An aspartate on a strand of the target, a bacterial nucleotidyltransferase domain-containing protein, sits where three positively charged side chains and two aromatic rings of an 84-residue minibinder converge. Nothing here comes from the bench: every structure and every effect is a computer prediction.

Target sequence: MTMLIQVDEHLATQEITPELLDYIVQKIVREINPQKIILFGSRARGDFRPDSDIDLFIVYDGEEPNRTVLRRLGHLLWGYPFGVDMIVNKPEQVRQNLEGRNPLYLYHIFQDGMVLYERR

Starting binder: SEKEKAKKAVRKIRYQMRIYDSYDKEDVSEFIELAEKMKDLVAPDFYYGFIRIAIKVRDSDDDDDNAADTLFFMLKIFEEDYLR

Here is the predicted structure of the unmutated complex.
Amino acid sequence: MTMLIQVDEHLATQEITPELLDYIVQKIVREINPQKIILFGSRARGDFRPDSDIDLFIVYDGEEPNRTVLRRLGHLLWGYPFGVDMIVNKPEQVRQNLEGRNPLYLYHIFQDGMVLYERR
Amino acid sequence: SEKEKAKKAVRKIRYQMRIYDSYDKEDVSEFIELAEKMKDLVAPDFYYGFIRIAIKVRDSDDDDDNAADTLFFMLKIFEEDYLR
Repeated sequence: MTMLIQVDEHLATQEITPELLDYIVQKIVREINPQKIILFGSRARGDFRPDSDIDLFIVYDGEEPNRTVLRRLGHLLWGYPFGVDMIVNKPEQVRQNLEGRNPLYLYHIFQDGMVLYERR
Repeated sequence: SEKEKAKKAVRKIRYQMRIYDSYDKEDVSEFIELAEKMKDLVAPDFYYGFIRIAIKVRDSDDDDDNAADTLFFMLKIFEEDYLR
């Protein structure tokens, strides 16, 4: 079995700039056509360290299971010099967690988060 | 220290979830016990929401992806905000 090594040179950087973030967002959009992408965590709050992860909350209204989508995105984005962590929700899961007052959703994602992409 | 034990517990669970798409419920149980010892260091809203999700992951069937993904990020926040 031959291992394929593919490197996206746009991702081969430790420096997390607005340009890198926009590139990541567009790569996700092309791959899964999400409804919304929200940056959260320290980078959305502005209290990040240089080595802080990029935390992304992704609203996906397509038919694939969220775990399958997460694995596809991980194959696309993990293994580069920057850290990225992602969580994928269907729109109904977002509603359920907000109604259930989950503090991750209420405060870290929807209060402190920054919308990077929203489908029209 | 309790802090270092909690860091190792958090990292073990998150590693298993990310790399193997799985988790050991005994590890979640051990983390819950460690978190209870540190309850007074954690903001109450976060602590009770966090513990509720951790208990759900411990006690539920293995196919509750939403709870496991939520726990993954709450463990990350716990380490970043309370264990550094």

That aspartate is D85. The binder reaches it from helices 1 and 4, with helix 4 supplying most of the interface. Each variant is built on the running best and compared with it, and all mutations are in the binder.

F73L shrinks a helix 4 ring that rests against target F40, D55, D85, M86, I87 and L104. The mutation is predicted to diminish binding. Leucine keeps only D85 and I87 and probably underfills this broad patch, although binder N66 picks up contact with target Q93.

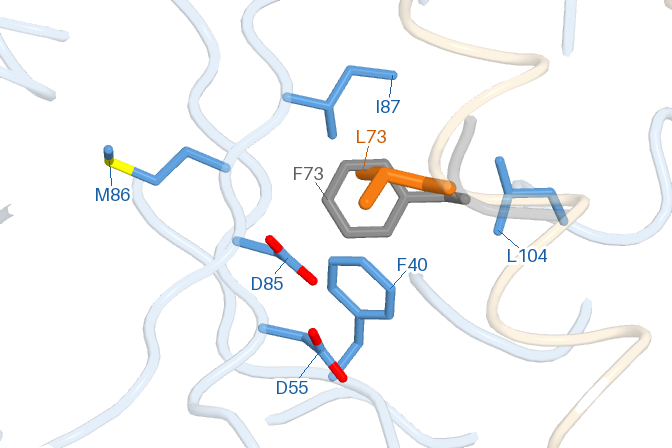
F73L beside target F40, D55, D85, M86, I87 and L104, with the old side chain gray, the new one orange and target residues blue. The close-ups each come from a single predicted structure, whose polar contacts are dashed; a bond that most other predictions lack is treated as absent in the text.

I19K puts a charge on helix 1, where the isoleucine has no lasting contact with the target. It is expected to help, and the variant becomes the running best. The lysine also stays off the target, so the contacts leave the gain unexplained.

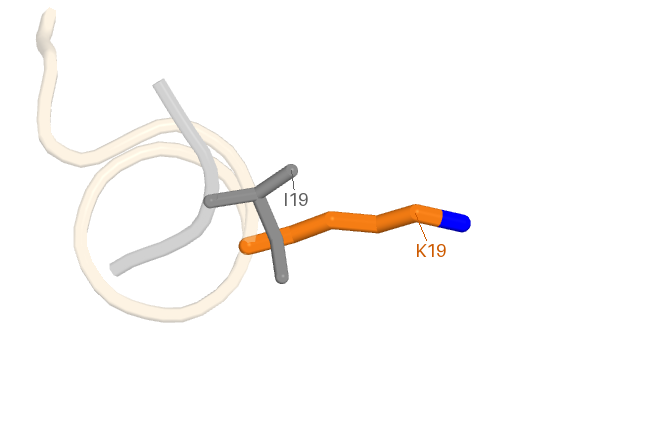
I19K, with no target residue near enough to draw.

R18S and I77M come together, replacing an arginine that pairs with target D53 and D85 and an isoleucine lying against target H108. Predicted binding diminishes sharply. Serine loses both salt bridges, while methionine retains H108, and binder E80 and D81 gain links to target R45 and H108, respectively. The lost arginine is the likelier cause, but neither mutation is tested alone.

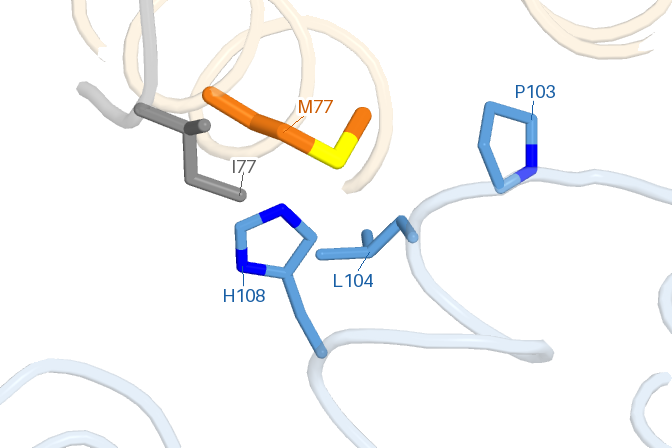
I77M near target P103, L104 and H108.

F72L removes the helix 4 ring that leans on target D85. This is expected to hurt badly. Leucine makes no stable contact, and binder D69 loses its salt bridge to target R67, which suggests that the ring helps seat the whole helix.

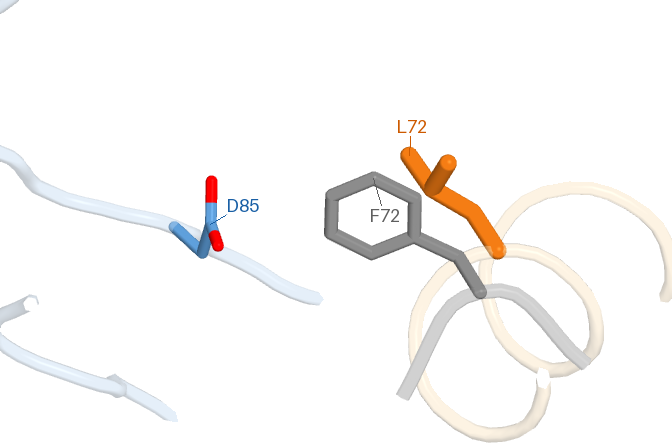
F72L beside target D85.

D65E lengthens an acidic side chain that lies against target R67. The mutation is predicted to boost binding and joins I19K in the running best. Glutamate touches the same arginine. Its extra carbon may allow a more comfortable approach, though no new contact confirms that.

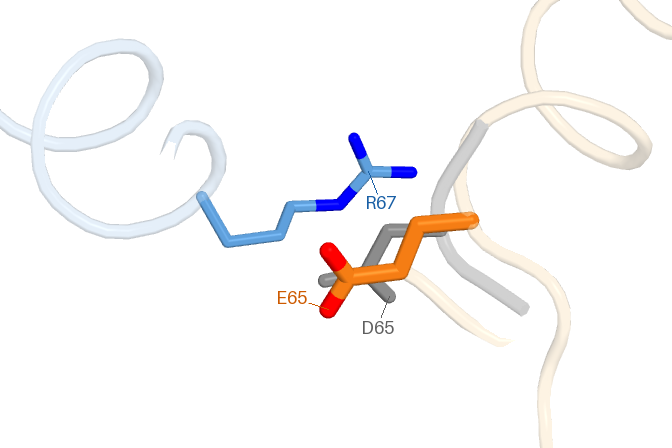
D65E beside target R67.

D21G strips the side chain from a loop aspartate that touches target R67 and forms a salt bridge with it. The change is expected to hurt. Glycine loses that contact, and the hydrogen bond from binder N66 to target N89 also goes. The missing charge pair is a plausible cause, as is a looser loop.

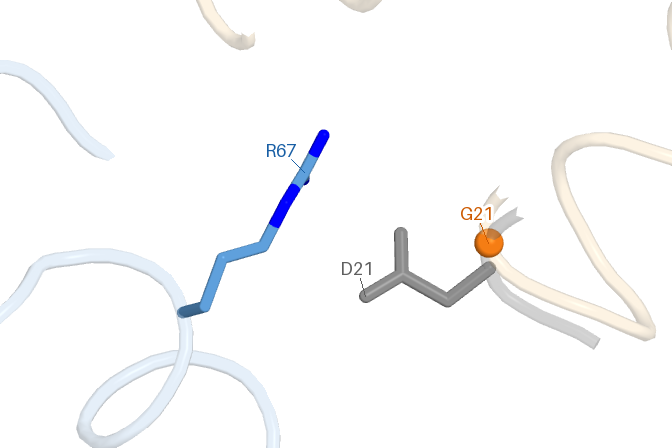
D21G beside target R67.

K76R exchanges one positive residue for another where the lysine bridges target D53, D55 and D85. Binding is predicted to diminish. Arginine pairs only with D53, suggesting that lysine's compact tip fits among the three carboxylates better than a wide, flat guanidinium group.

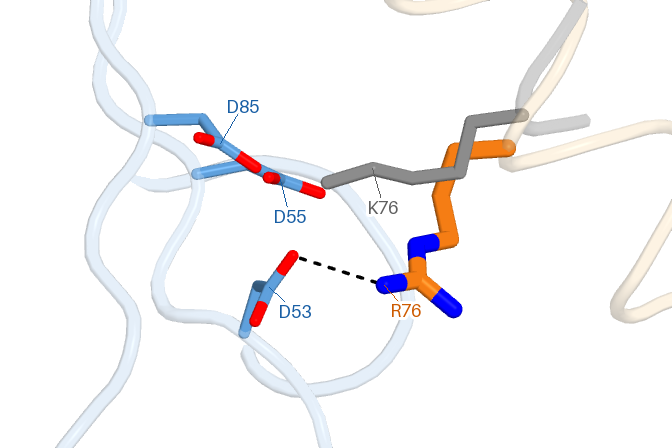
K76R among target D53, D55 and D85.

F72Y adds a hydroxyl to the ring that meets target D85. Predicted binding is essentially unchanged, and the running best keeps phenylalanine. Tyrosine preserves the packing and adds a hydrogen bond to D85, whose benefit may be offset by the cost of shedding water. Set beside the leucine variant, this points to the ring as the useful feature.

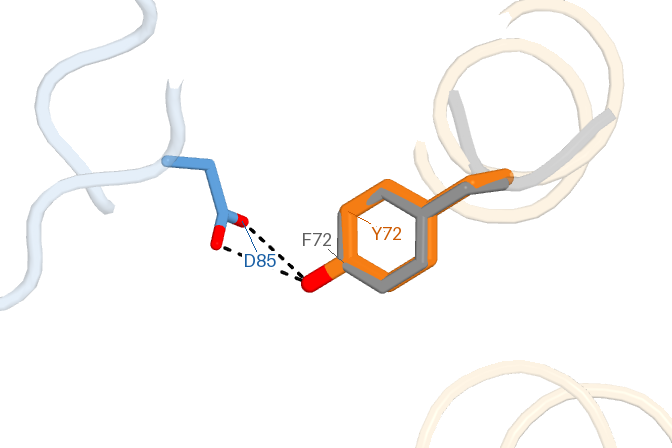
F72Y beside target D85.

K5E reverses a charge early in helix 1, at a lysine with no regular target partner. It is expected to make little difference and is not kept. Glutamate has no partner either, consistent with a position outside the interface.

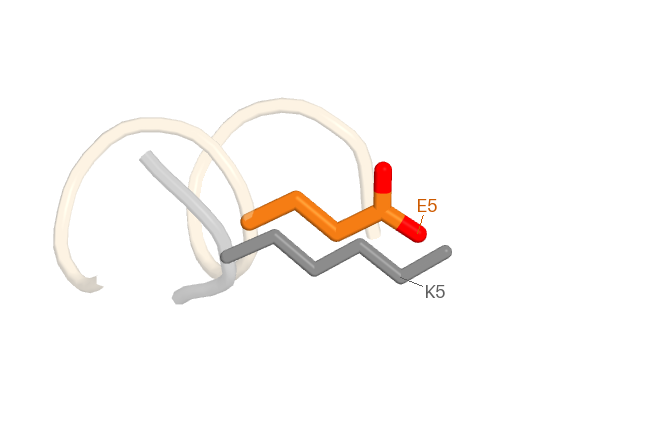
K5E, with no target residue within drawing range.

M74Q puts an amide in place of a methionine that nestles against target P103 and L104. Lower binding is predicted. Glutamine only grazes these two and N102, and binder N66 loses its hydrogen bond to target N89. A polar tip probably suits this greasy surface poorly.

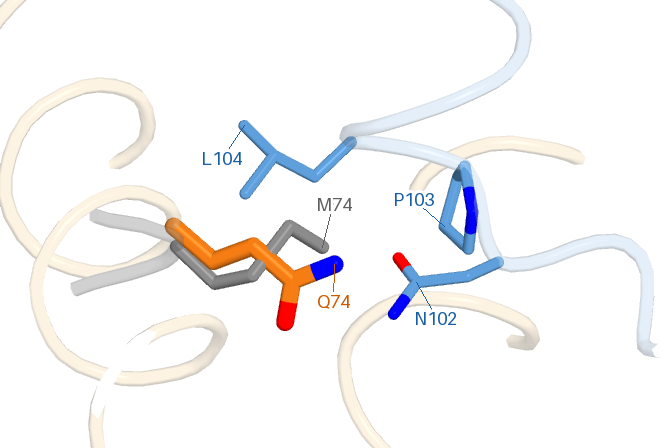
M74Q near target N102, P103 and L104.

N66V replaces the helix 4 asparagine that hydrogen-bonds to target N89, N97 and Y105. The swap is expected to hurt. Valine rests against Y105, but its side chain cannot form hydrogen bonds, which likely leaves this polar cluster less well satisfied.

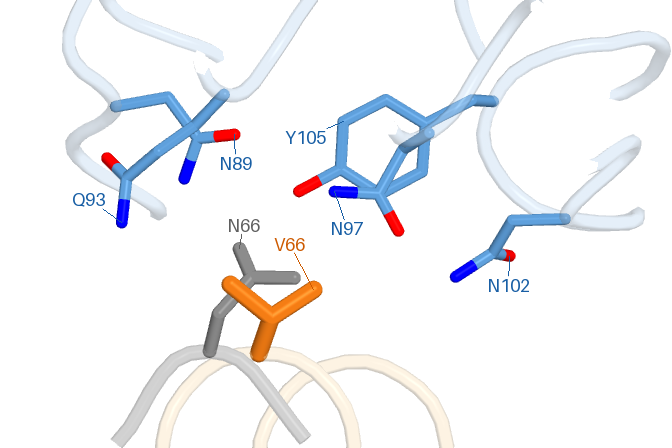
N66V near target N89, Q93, N97, N102 and Y105.

F73Q makes a polar substitution at the ring spanning target F40, D55, D85, M86, I87 and L104. It is predicted to diminish binding severely. Glutamine reaches only I87 and L104, and binder D69 slips off I87. Leucine's smaller penalty suggests that both size and hydrophobicity count here.

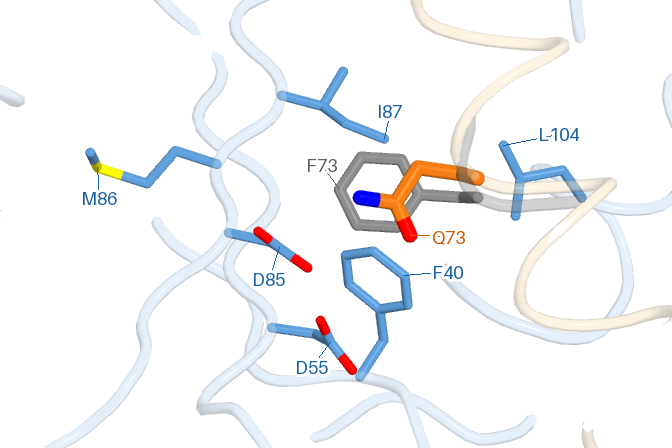
F73Q beside target F40, D55, D85, M86, I87 and L104.

R14T and N66H together alter an arginine paired with target D85 and the asparagine bonded to target N89, N97 and Y105. The pair is expected to hurt greatly. The variant has no reliable modelled placement on the target, so its new contacts cannot be read. Disturbing two polar anchors at once may be too much, but the share of each is unknown.

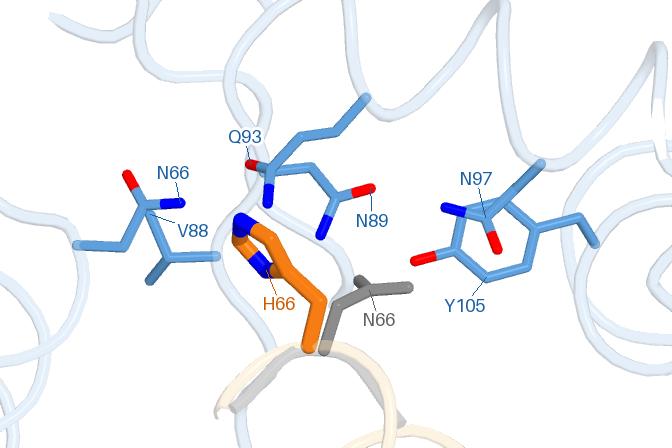
N66H, with the variant overlaid on the earlier design's pose, near target N66, V88, N89, Q93, N97 and Y105.

R52E and I53V change neighbors on helix 3, where the arginine hydrogen-bonds to the backbone of target G100 and the isoleucine brushes target N102. Together they are predicted to boost binding, and both enter the running best. Glutamate leaves the target, while valine still skims N102. Binder F46 now meets target P103, E65 forms a salt bridge with target R67, and N66 gains target Q93 but loses N89. Binder T70 lets go of target N102 and L104. The binder may be settling into a better position, though neither mutation can be credited alone.

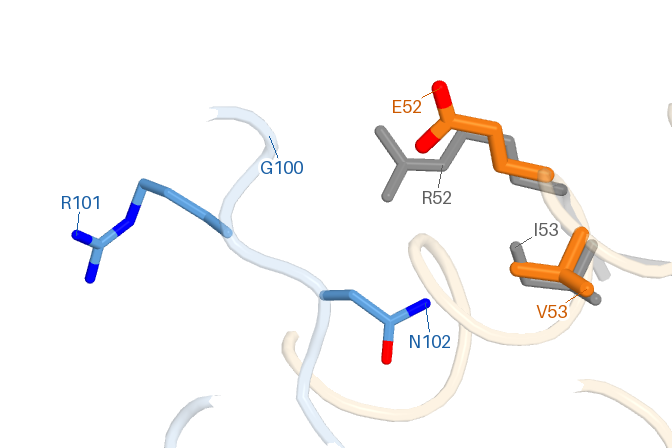
R52E and I53V near target G100, R101 and N102.

A6L and Q16L place leucines at two helix 1 positions that have no sustained target contact. A steep drop in binding is predicted. Neither leucine engages the target, yet binder R14 loses its salt bridge to target D85 and binder N66 parts from target Q93. One or both mutations may disturb how helix 1 sits within the binder.

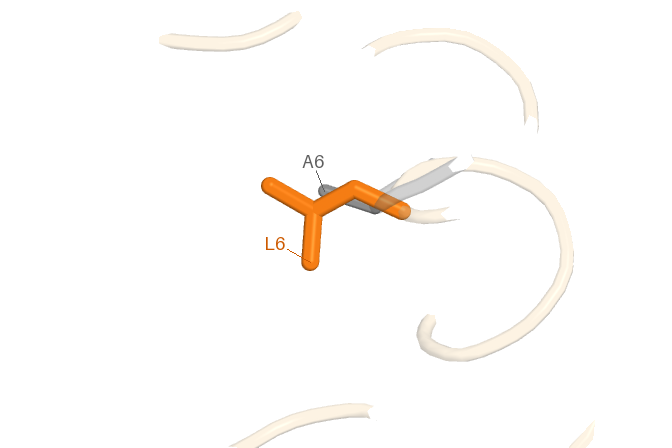
A6L, with no target residue close enough to show.

E65P and E80D act on opposite ends of helix 4, where E65 touches and pairs with target R67 and E80 is in faint contact with target R45. The combination is expected to hurt substantially. Proline loses R67, and the new aspartate lies near the like charge of target D55. Binder R18 gives up target D53 and meets W78, while binder N66 loses its bond to target Y105. Lost attraction, repulsion and proline's backbone constraint could all contribute.

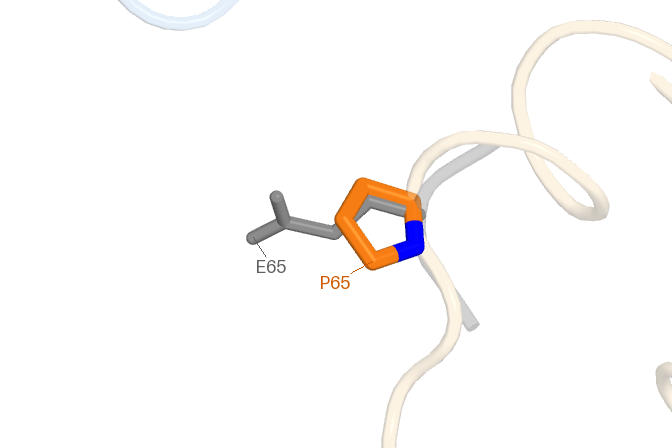
E65P, with the old binder overlaid on the new pose and no target residue near enough to draw.

The best design overall carries I19K, R52E, I53V and D65E. It is predicted to bind far better than the starting binder, and its interface is modelled with confidence.

Final binder: SEKEKAKKAVRKIRYQMRKYDSYDKEDVSEFIELAEKMKDLVAPDFYYGFIEVAIKVRDSDDDDENAADTLFFMLKIFEEDYLR

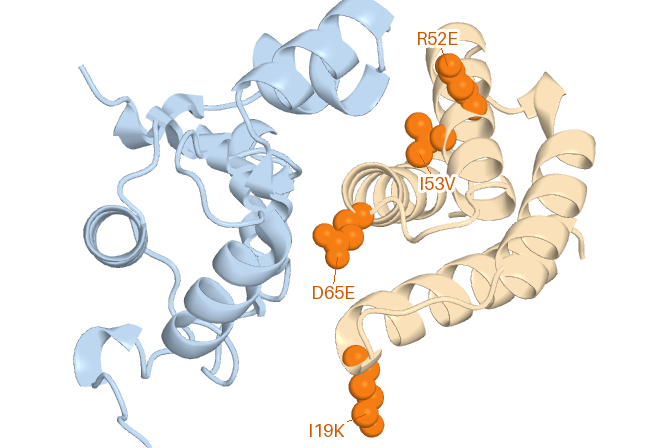
The final complex, with the target pale blue, the binder pale orange and the side chains that differ from the start as orange spheres.

For this target, the predictions favor a hydrophobic center on helix 4: phenylalanine at binder position 73 across the patch from target F40 to L104, phenylalanine or tyrosine at 72 against target D85, and methionine at 74 on target P103 and L104. Around it they favor matched charges. Target D53, D55 and D85 are best met by lysine at binder 76, supported by R14 and R18, although those arginines are changed only in double mutants. Target R67 suits acidic partners, with aspartate at binder 21, glutamate at 65 and the untested D69 alongside. Asparagine at binder 66 serves target N97 and Y105, and E52 with V53 is favored as a pair.

The predictions argue against smaller or polar replacements for the two central rings, an amide at 74, arginine at 76, and loss of the acid at 21 or the hydrogen bonds at 66. They also call for care on helix 1, where positions that never touch the target can still move predicted binding in either direction.